The target was a DUF1818 domain-containing protein from Synechococcus sp. PCC 7502: MSGEGWRLGYSPDAEVFVGLVGAENWAIELTEQELTDFYRLSLQLIETMAAMQAELADEEKLTCSAQTTNISIEASGFADSFTIHLQLLNGRRGEGIWTSRAIAEILRTLVQIYP

The starting binder was a nanobody, numbered here sequentially rather than by an antibody scheme: QVQLVESGGGLVQVGGSLRLSCVVSGSVSSNARMGWYRQAPGKRREMVADIILPPLTVYAGSVKGRFTISRDNAKKTSYLQMNNVKPEDTGVYYCRLKGGGDYWGQGTQVTVSS

Predicted complex (target, then binder):
């Protein structure tokens, strides 16, 4: 599954790497725990970015971040135009970055998998 | 019956450091949102840093990398570590608790001088 600036793969029968996330020219494999953390925290970051607009100085950027033992995710920019930066923390040193539009499409697709 | 008391404000030189503390009296949830806001002369009160729901944190872009918010639930205390302060950091700093209500402290003055 793919679109402008994003790719997503899901293979629930895979032994280790059930997920794949990326863009047109790159992708990283995710374990189930990494994919679950990515999904849950990305949703929370996007909601928080939108909610915090009124709490900031006019035209100010913000940074919203979260970390688990498996991944680090940071949203940075304006509340309505930001980037999401994913970083894997365990052994494998994968990282990726998406626009807010691209991540929204990934998450909309993932909702069909995680109810 | 929730009350918030800020401390640690005062005069600090440009480039210096200051640590603000906010002690909460009364009952508070470990999941309550706790944050720091500031009001400069002629401006409205604006967010500086916030712990929305651990582990989720937010910083205003103007303080990212210089300020650090933390909390100690056992002490019912929120901290704002201010490093490498700038003249634009001058203002009244307010602690906020949101959970079962929306509570504010009385504020503590921070003045950055050269």
């Amino acid at each position: 599954m793919s679109g402008e600036g994003w790719r997503l793969g899901y293979s629930p029968d895979a032994e280790v790497f059930v997920g794949l996330v990326g863009a047109e020219n790159w992708a990283i494999e995710l374990t189930e725990q990494e994919l679950t953390d990515f999904y849950r925290l990305s949703l929370q970051l996007i909601e928080t970015m939108a909610a915090m607009q009124a709490e900031l100085a006019d035209e100010e950027k913000l940074t919203c971040s979260a970390q688990t033992t498996n991944i680090s995710i940071e949203a940075s920019g304006f509340a309505d135009s930001f980037t999401i930066h994913l970083q894997l923390l365990n052994g494998r040193r994968g990282e990726g970055i998406w626009t807010s539009r691209a991540i929204a499409e990934i998450l909309r697709t993932l909702v069909q998998i995680y109810p | 019956q929730v009350q918030l008391v800020e401390s640690g404000g005062g005069l600090v030189q440009v480039g210096g450091s200051l640590r603000l503390s906010c002690v909460v009296s009364g009952s508070v949830s470990s999941n309550a949102r706790m944050g720091w806001y500031r009001q400069a002369p002629g401006k409205r009160r604006e967010m500086v840093a916030d712990i929305i729901l651990p582990p989720l944190t937010v910083y205003a872009g103007s303080v990212k990398g210089r300020f650090t918010i933390s909390r100690d639930n056992a002490k019912k205390t929120s901290y704002l570590q201010m490093n490498n302060v700038k003249p634009e950091d001058t203002g009244v700093y307010y602690c906020r608790l949101k959970g079962g209500g929306d509570y504010w402290g009385q504020g503590t003055q921070v003045t950055v001088s050269s």

The site ran from a helical stretch of the target, Gln44 to Glu55, through an acidic loop and into a strand spanning Leu62 to Gln67. The nanobody's CDR2 lay along that strand, while its Arg33, Tyr37, Met47 and Arg96 gathered around the target's Glu55. All structures and binding effects described here were computed, and none was tested by experiment. Each variant was built on, and compared with, the best design so far, which we'll call the reference.

We began with Y59S and R96E. The binder's Tyr59, in CDR2, made a backbone hydrogen bond with the target's Thr63, and Arg96, in CDR3, formed a salt bridge with Glu55. Due to these replacements, the predicted interaction was undermined. The variant had no reliable pose. A glutamate facing Glu55 could turn attraction into repulsion, though the serine may also have contributed.

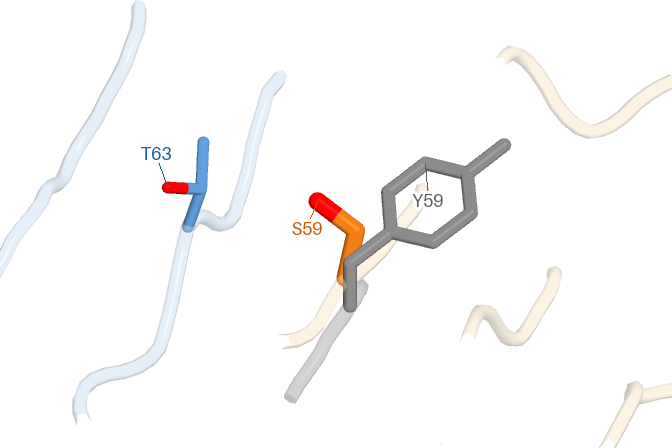
Y59S is shown near the target's Thr63, with the old side chain gray, the new one orange and target residues blue. Throughout, dashed lines are the polar contacts of just the one model drawn; a bond that most other predictions lack is treated as absent in the text.

Next came I52V and G99T. The binder's Ile52, in CDR2, grazed the target's Thr48 and Met52, while Gly99, in CDR3, made no lasting contact. The pair was predicted to enhance affinity, and this variant became the reference. Valine grazed the same residues, threonine found no steady partner, and the binder's Thr57 lost one hydrogen bond to Ser65. These contacts did not explain the gain.

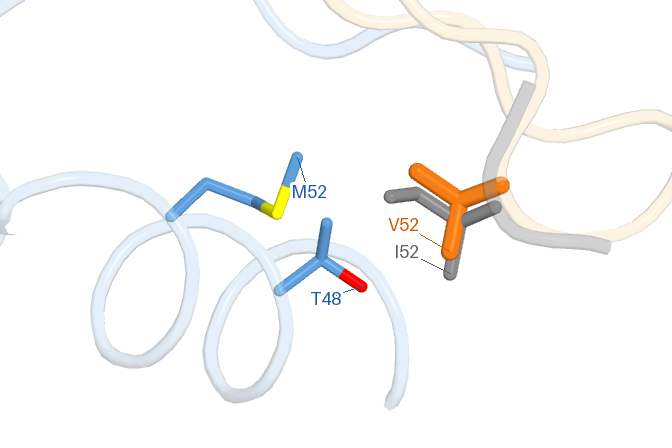
I52V is shown with the target's Thr48 and Met52.

P55T and L56R changed neighbors in CDR2, where Pro55 rested on the target's Ala66 and Gln67, and Leu56 on its Gln44 and Leu45. Together they were a large predicted loss for binding. Threonine only brushed the strand. Arginine kept the packing and added hydrogen bonds to Gln44 and Thr48, but the binder's Met47 lost its contacts with the target's Glu55 and Leu56. A long, charged side chain in a partly nonpolar spot may have shifted the whole binder.

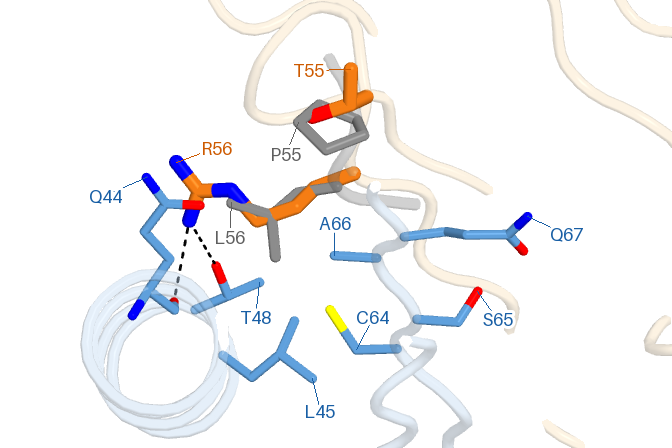
P55T and L56R are shown with the target's Gln44, Leu45, Thr48, Ala66 and Gln67.

Then came R33L with V52N. The binder's Arg33, in CDR1, packed against the target's Met52 and paired with Glu55, while Val52 lightly touched Thr48 and Met52. After these replacements, the modeled binder held on more loosely than the reference. Neither new residue made steady contact, and Met47 again let go of Glu55. Leucine, lacking arginine's reach and charge, was a plausible cause.

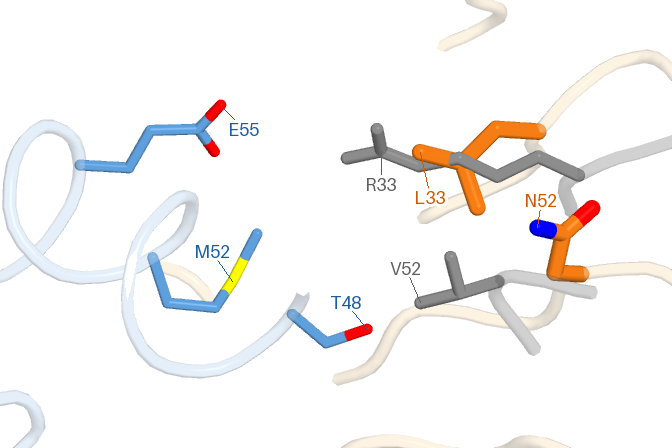
R33L and V52N are shown with the target's Thr48, Met52 and Glu55.

D50W and R96P altered two residues near the target's Glu55. The binder's Asp50, in CDR2, lay against Met52 with its negative charge close to Glu55, which Arg96 bridged. With this pair, predicted binding weakened. Tryptophan packed on Met52 and Glu55, and proline made no steady contact. The binder's Lys98 picked up a salt bridge to Glu55, but Arg33 lost its contacts and Tyr37 its packing. Removing a like charge apparently did not make up for disturbing this cluster.

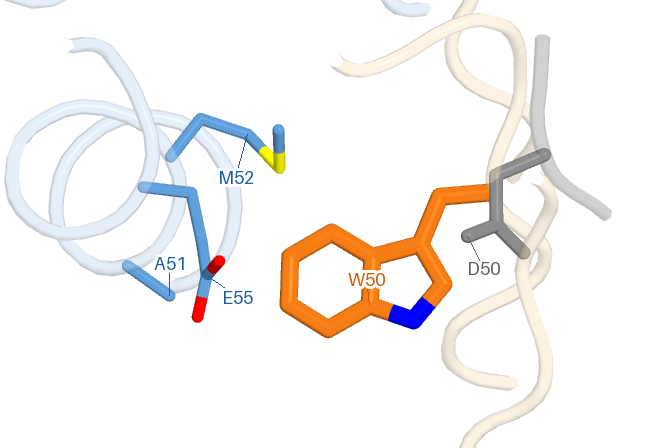
D50W is shown with the target's Ala51, Met52 and Glu55.

L56Y and R96K replaced the leucine on the target's Gln44 and Leu45 and the arginine paired with Glu55. Due to these changes, the computed interaction was severely undermined, and no dependable pose emerged. Tyrosine may have been too bulky, or lysine, despite its charge, may have lacked arginine's hydrogen-bonding geometry.

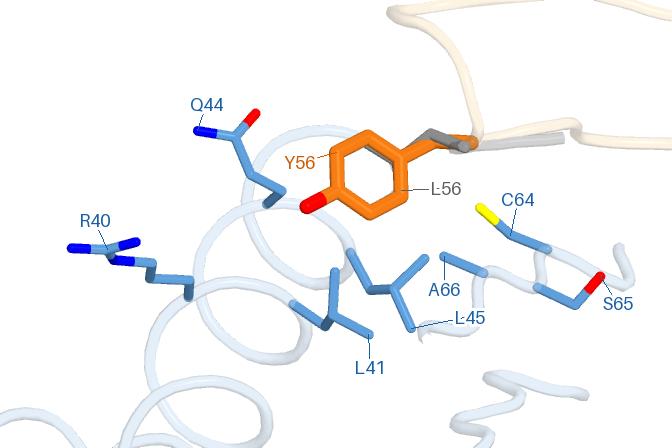
L56Y is shown with target residues including Gln44, Leu45, Cys64 and Ala66.

T57V came alone, at a CDR2 residue whose backbone bonded to that of the target's Ser65. Compared with the reference, it was predicted to preserve affinity, and the reference stayed. Valine kept the backbone bond, suggesting that the hydroxyl was dispensable.

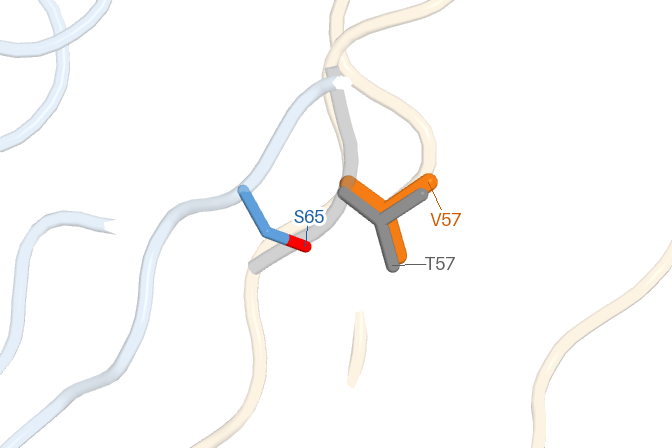
T57V is shown beside the target's Ser65.

L56D and Y59R put charges in place of the binder's Leu56, packed on Gln44 and Leu45, and Tyr59, backbone-bonded to Thr63. The combination was a major predicted loss for binding. No trustworthy pose was found. Burying a carboxylate against the target's Leu45 would probably be costly, although the arginine's share was unknown.

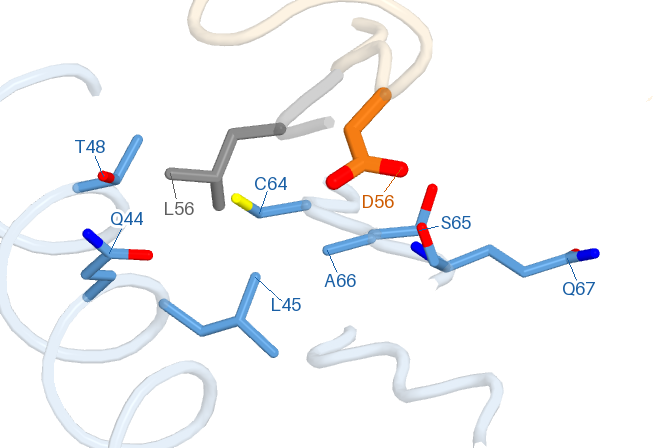
L56D is shown near the target's Gln44, Leu45 and Cys64, with the variant laid onto the reference's pose.

We turned to V52S and P55L, where the binder's valine skimmed Thr48 and Met52 and its proline lay on Ala66 and Gln67. After these replacements, the binder was expected to hold on about as tightly as the reference, which was retained. Serine made no steady contact, and leucine packed on Gln67. Arg33 lost its contacts with Met52 and Glu55, and Met47 its packing on Glu55, so these seemed not to be essential in every setting.

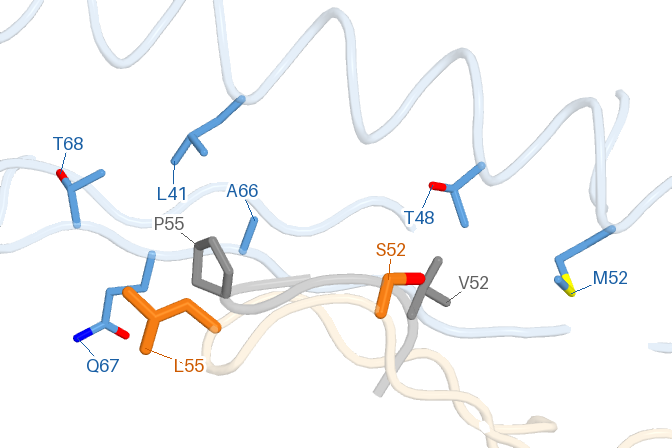
V52S and P55L are shown with target residues including Thr48, Met52, Ala66 and Gln67.

R33Y changed only the arginine that touched the target's Met52 and bridged to Glu55. With it, predicted binding weakened sharply, and the variant could not be placed with confidence. Since the salt bridge had just been lost harmlessly, a rigid ring fitting poorly where a flexible chain had been may have been part of the cause.

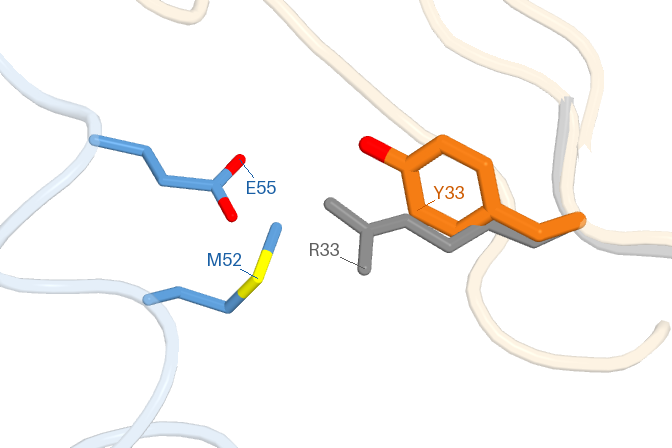
R33Y is shown near the target's Met52 and Glu55, with the variant laid onto the reference's pose.

V58A shortened a CDR2 side chain that packed against the target's Cys64. Due to this replacement, the modeled interaction was reinforced, and the variant became the reference. Alanine still reached Cys64, and the binder's Ala60 now met the target's Glu60, although Pro55 left Ala66. The smaller side chain may have let this segment settle closer to the target.

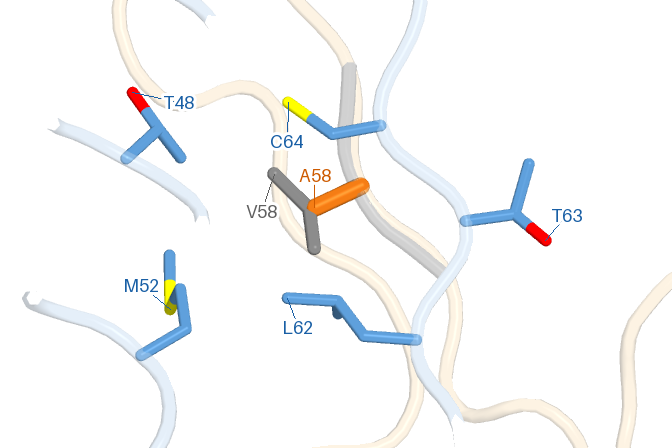
V58A is shown with the target's Met52, Leu62, Thr63 and Cys64.

V52N then returned, paired with P55I. The binder's Val52 now packed on the target's Thr48 and Met52, and Pro55 on Gln67. Compared with the reference, the pair was predicted to enhance affinity, and it was carried forward. Asparagine made no steady contact, and isoleucine only skimmed Ser65 through Gln67. Elsewhere, the binder's Met47 gained packing on Met52 and Leu62, Asp50 no longer sat close to Glu55, and Arg33 gave up its salt bridge. The benefit may have come from this resettling, and neither replacement could be credited alone.

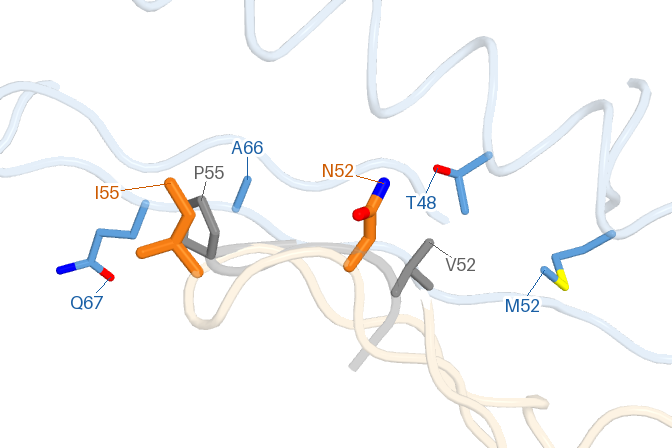
V52N and P55I are shown with the target's Thr48, Met52, Ala66 and Gln67.

L56I and T57I followed. The binder's Leu56 by now touched Gln44, Leu45, Cys64 and Ala66, and Thr57 still bonded to Ser65's backbone. The pair was binding-neutral in the prediction and was not adopted. Ile56 packed only on Gln44, while Ile57 kept the backbone bond. A leucine-sized aliphatic residue appeared sufficient at 56, even with fewer contacts.

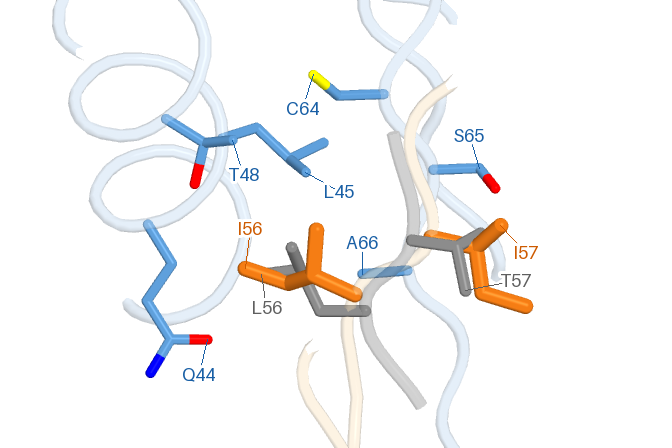
L56I and T57I are shown with the target's Gln44, Leu45, Cys64, Ser65 and Ala66.

N52V with L56I replaced the binder's uncontacted asparagine and that same well-packed leucine. After these changes, the modeled binder held on about as tightly as the reference, which stayed. Valine packed on the target's Thr48, and isoleucine on Gln44. Arg33's salt bridge returned, but so did Asp50's closeness to Glu55, while Met47 left Leu62 and Ala58 left Cys64. Gains and losses may have canceled.

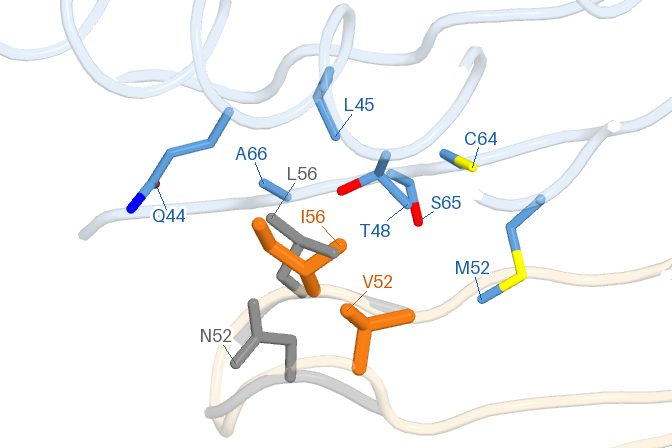
N52V and L56I are shown with the target's Gln44, Leu45, Thr48 and Met52.

I55V trimmed the binder residue that skimmed the target's Ser65, Ala66 and Gln67. With it, predicted binding held steady, and the reference was unchanged. Valine made the same light contacts, so the extra carbon probably did little.

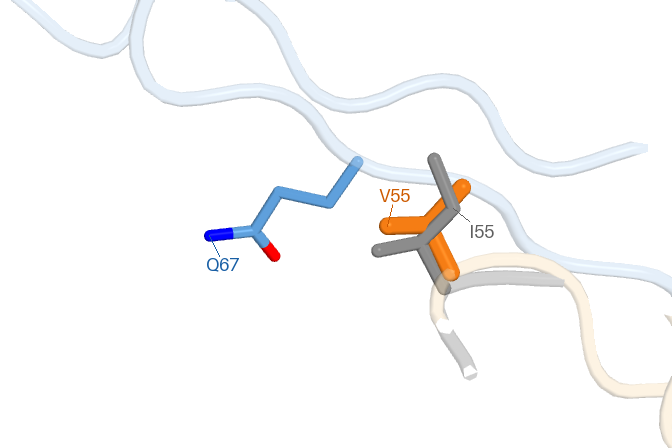
I55V is shown beside the target's Gln67.

D50W reappeared with I55D, replacing the binder's aspartate on Met52 and its isoleucine beside the strand. Due to this pair, the predicted interaction was badly undermined. Both new residues kept the old contacts, and the binder's Arg44 lost a hydrogen bond to the backbone of the target's Leu56. That hardly explained so large a drop, though tryptophan's bulk or the new charge could have been responsible.

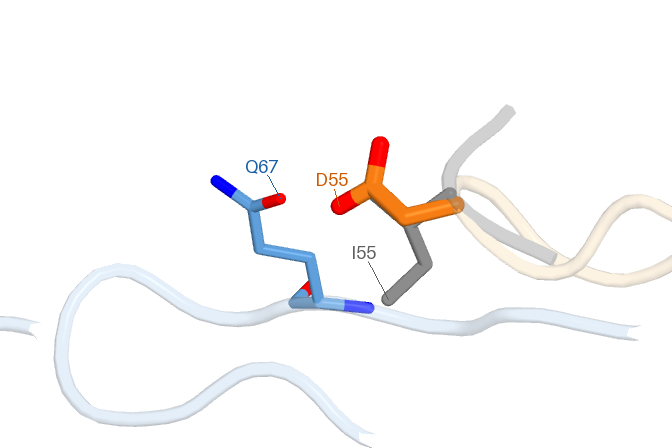
I55D is shown beside the target's Gln67.

N31D and L56I combined a change at the binder's Asn31, a CDR1 residue without steady contact, with one at the leucine touching Gln44, Leu45, Cys64 and Ala66. Compared with the reference, they were predicted to preserve affinity and were not kept. Aspartate found no partner, and isoleucine again packed only on Gln44, so both positions seemed to tolerate these similarly sized residues.

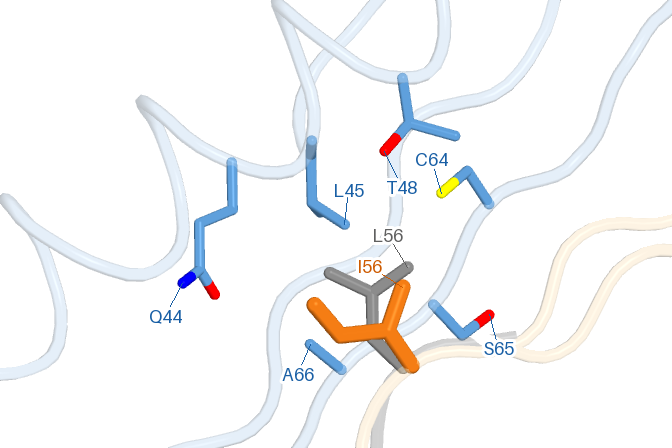
L56I is shown with the target's Gln44, Leu45, Cys64 and Ala66.

The best design overall differed from the start by I52N, P55I, V58A and G99T. It was predicted to bind far better, with moderate confidence in its interface: QVQLVESGGGLVQVGGSLRLSCVVSGSVSSNARMGWYRQAPGKRREMVADINLPILTAYAGSVKGRFTISRDNAKKTSYLQMNNVKPEDTGVYYCRLKTGGDYWGQGTQVTVSS

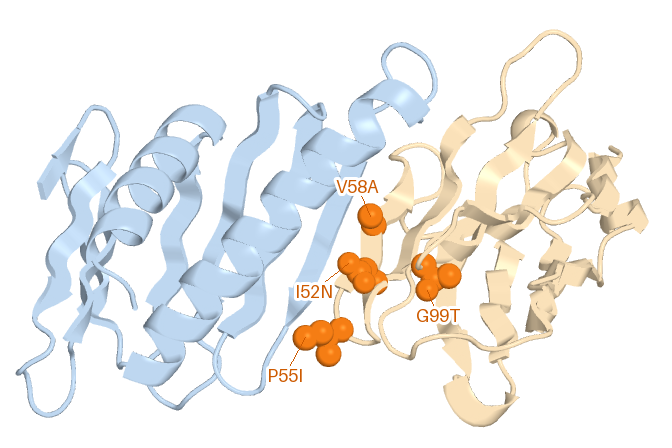
The final complex is shown with the target pale blue, the binder pale orange and the changed side chains as orange spheres.

So what did this target want? The predictions favored backbone pairing of binder residues 57, 59 and 61 with the target's Ser65, Thr63 and Lys61. Along that stretch they favored leucine or isoleucine at 56 and a small alanine at 58, and accepted threonine, valine or isoleucine at 57. Position 55 accepted aliphatic residues, and 52 was permissive.

Around the target's Glu55, the modeled interface relied on the binder's Arg96, Tyr37 and Met47, with Met47 also covering nonpolar target residues. The binder's Arg44, Ser62 and Lys64 met the acidic Asp58, Glu60 and Glu74. Of these positions, only 96 was ever varied.

The predictions argued for keeping Arg33, even without its salt bridge, and above all against tyrosine there. They also disfavored charged or aromatic residues at 56, tryptophan at 50, threonine or aspartate at 55, and replacing Tyr59 or Arg96, although each of those warnings came from paired replacements.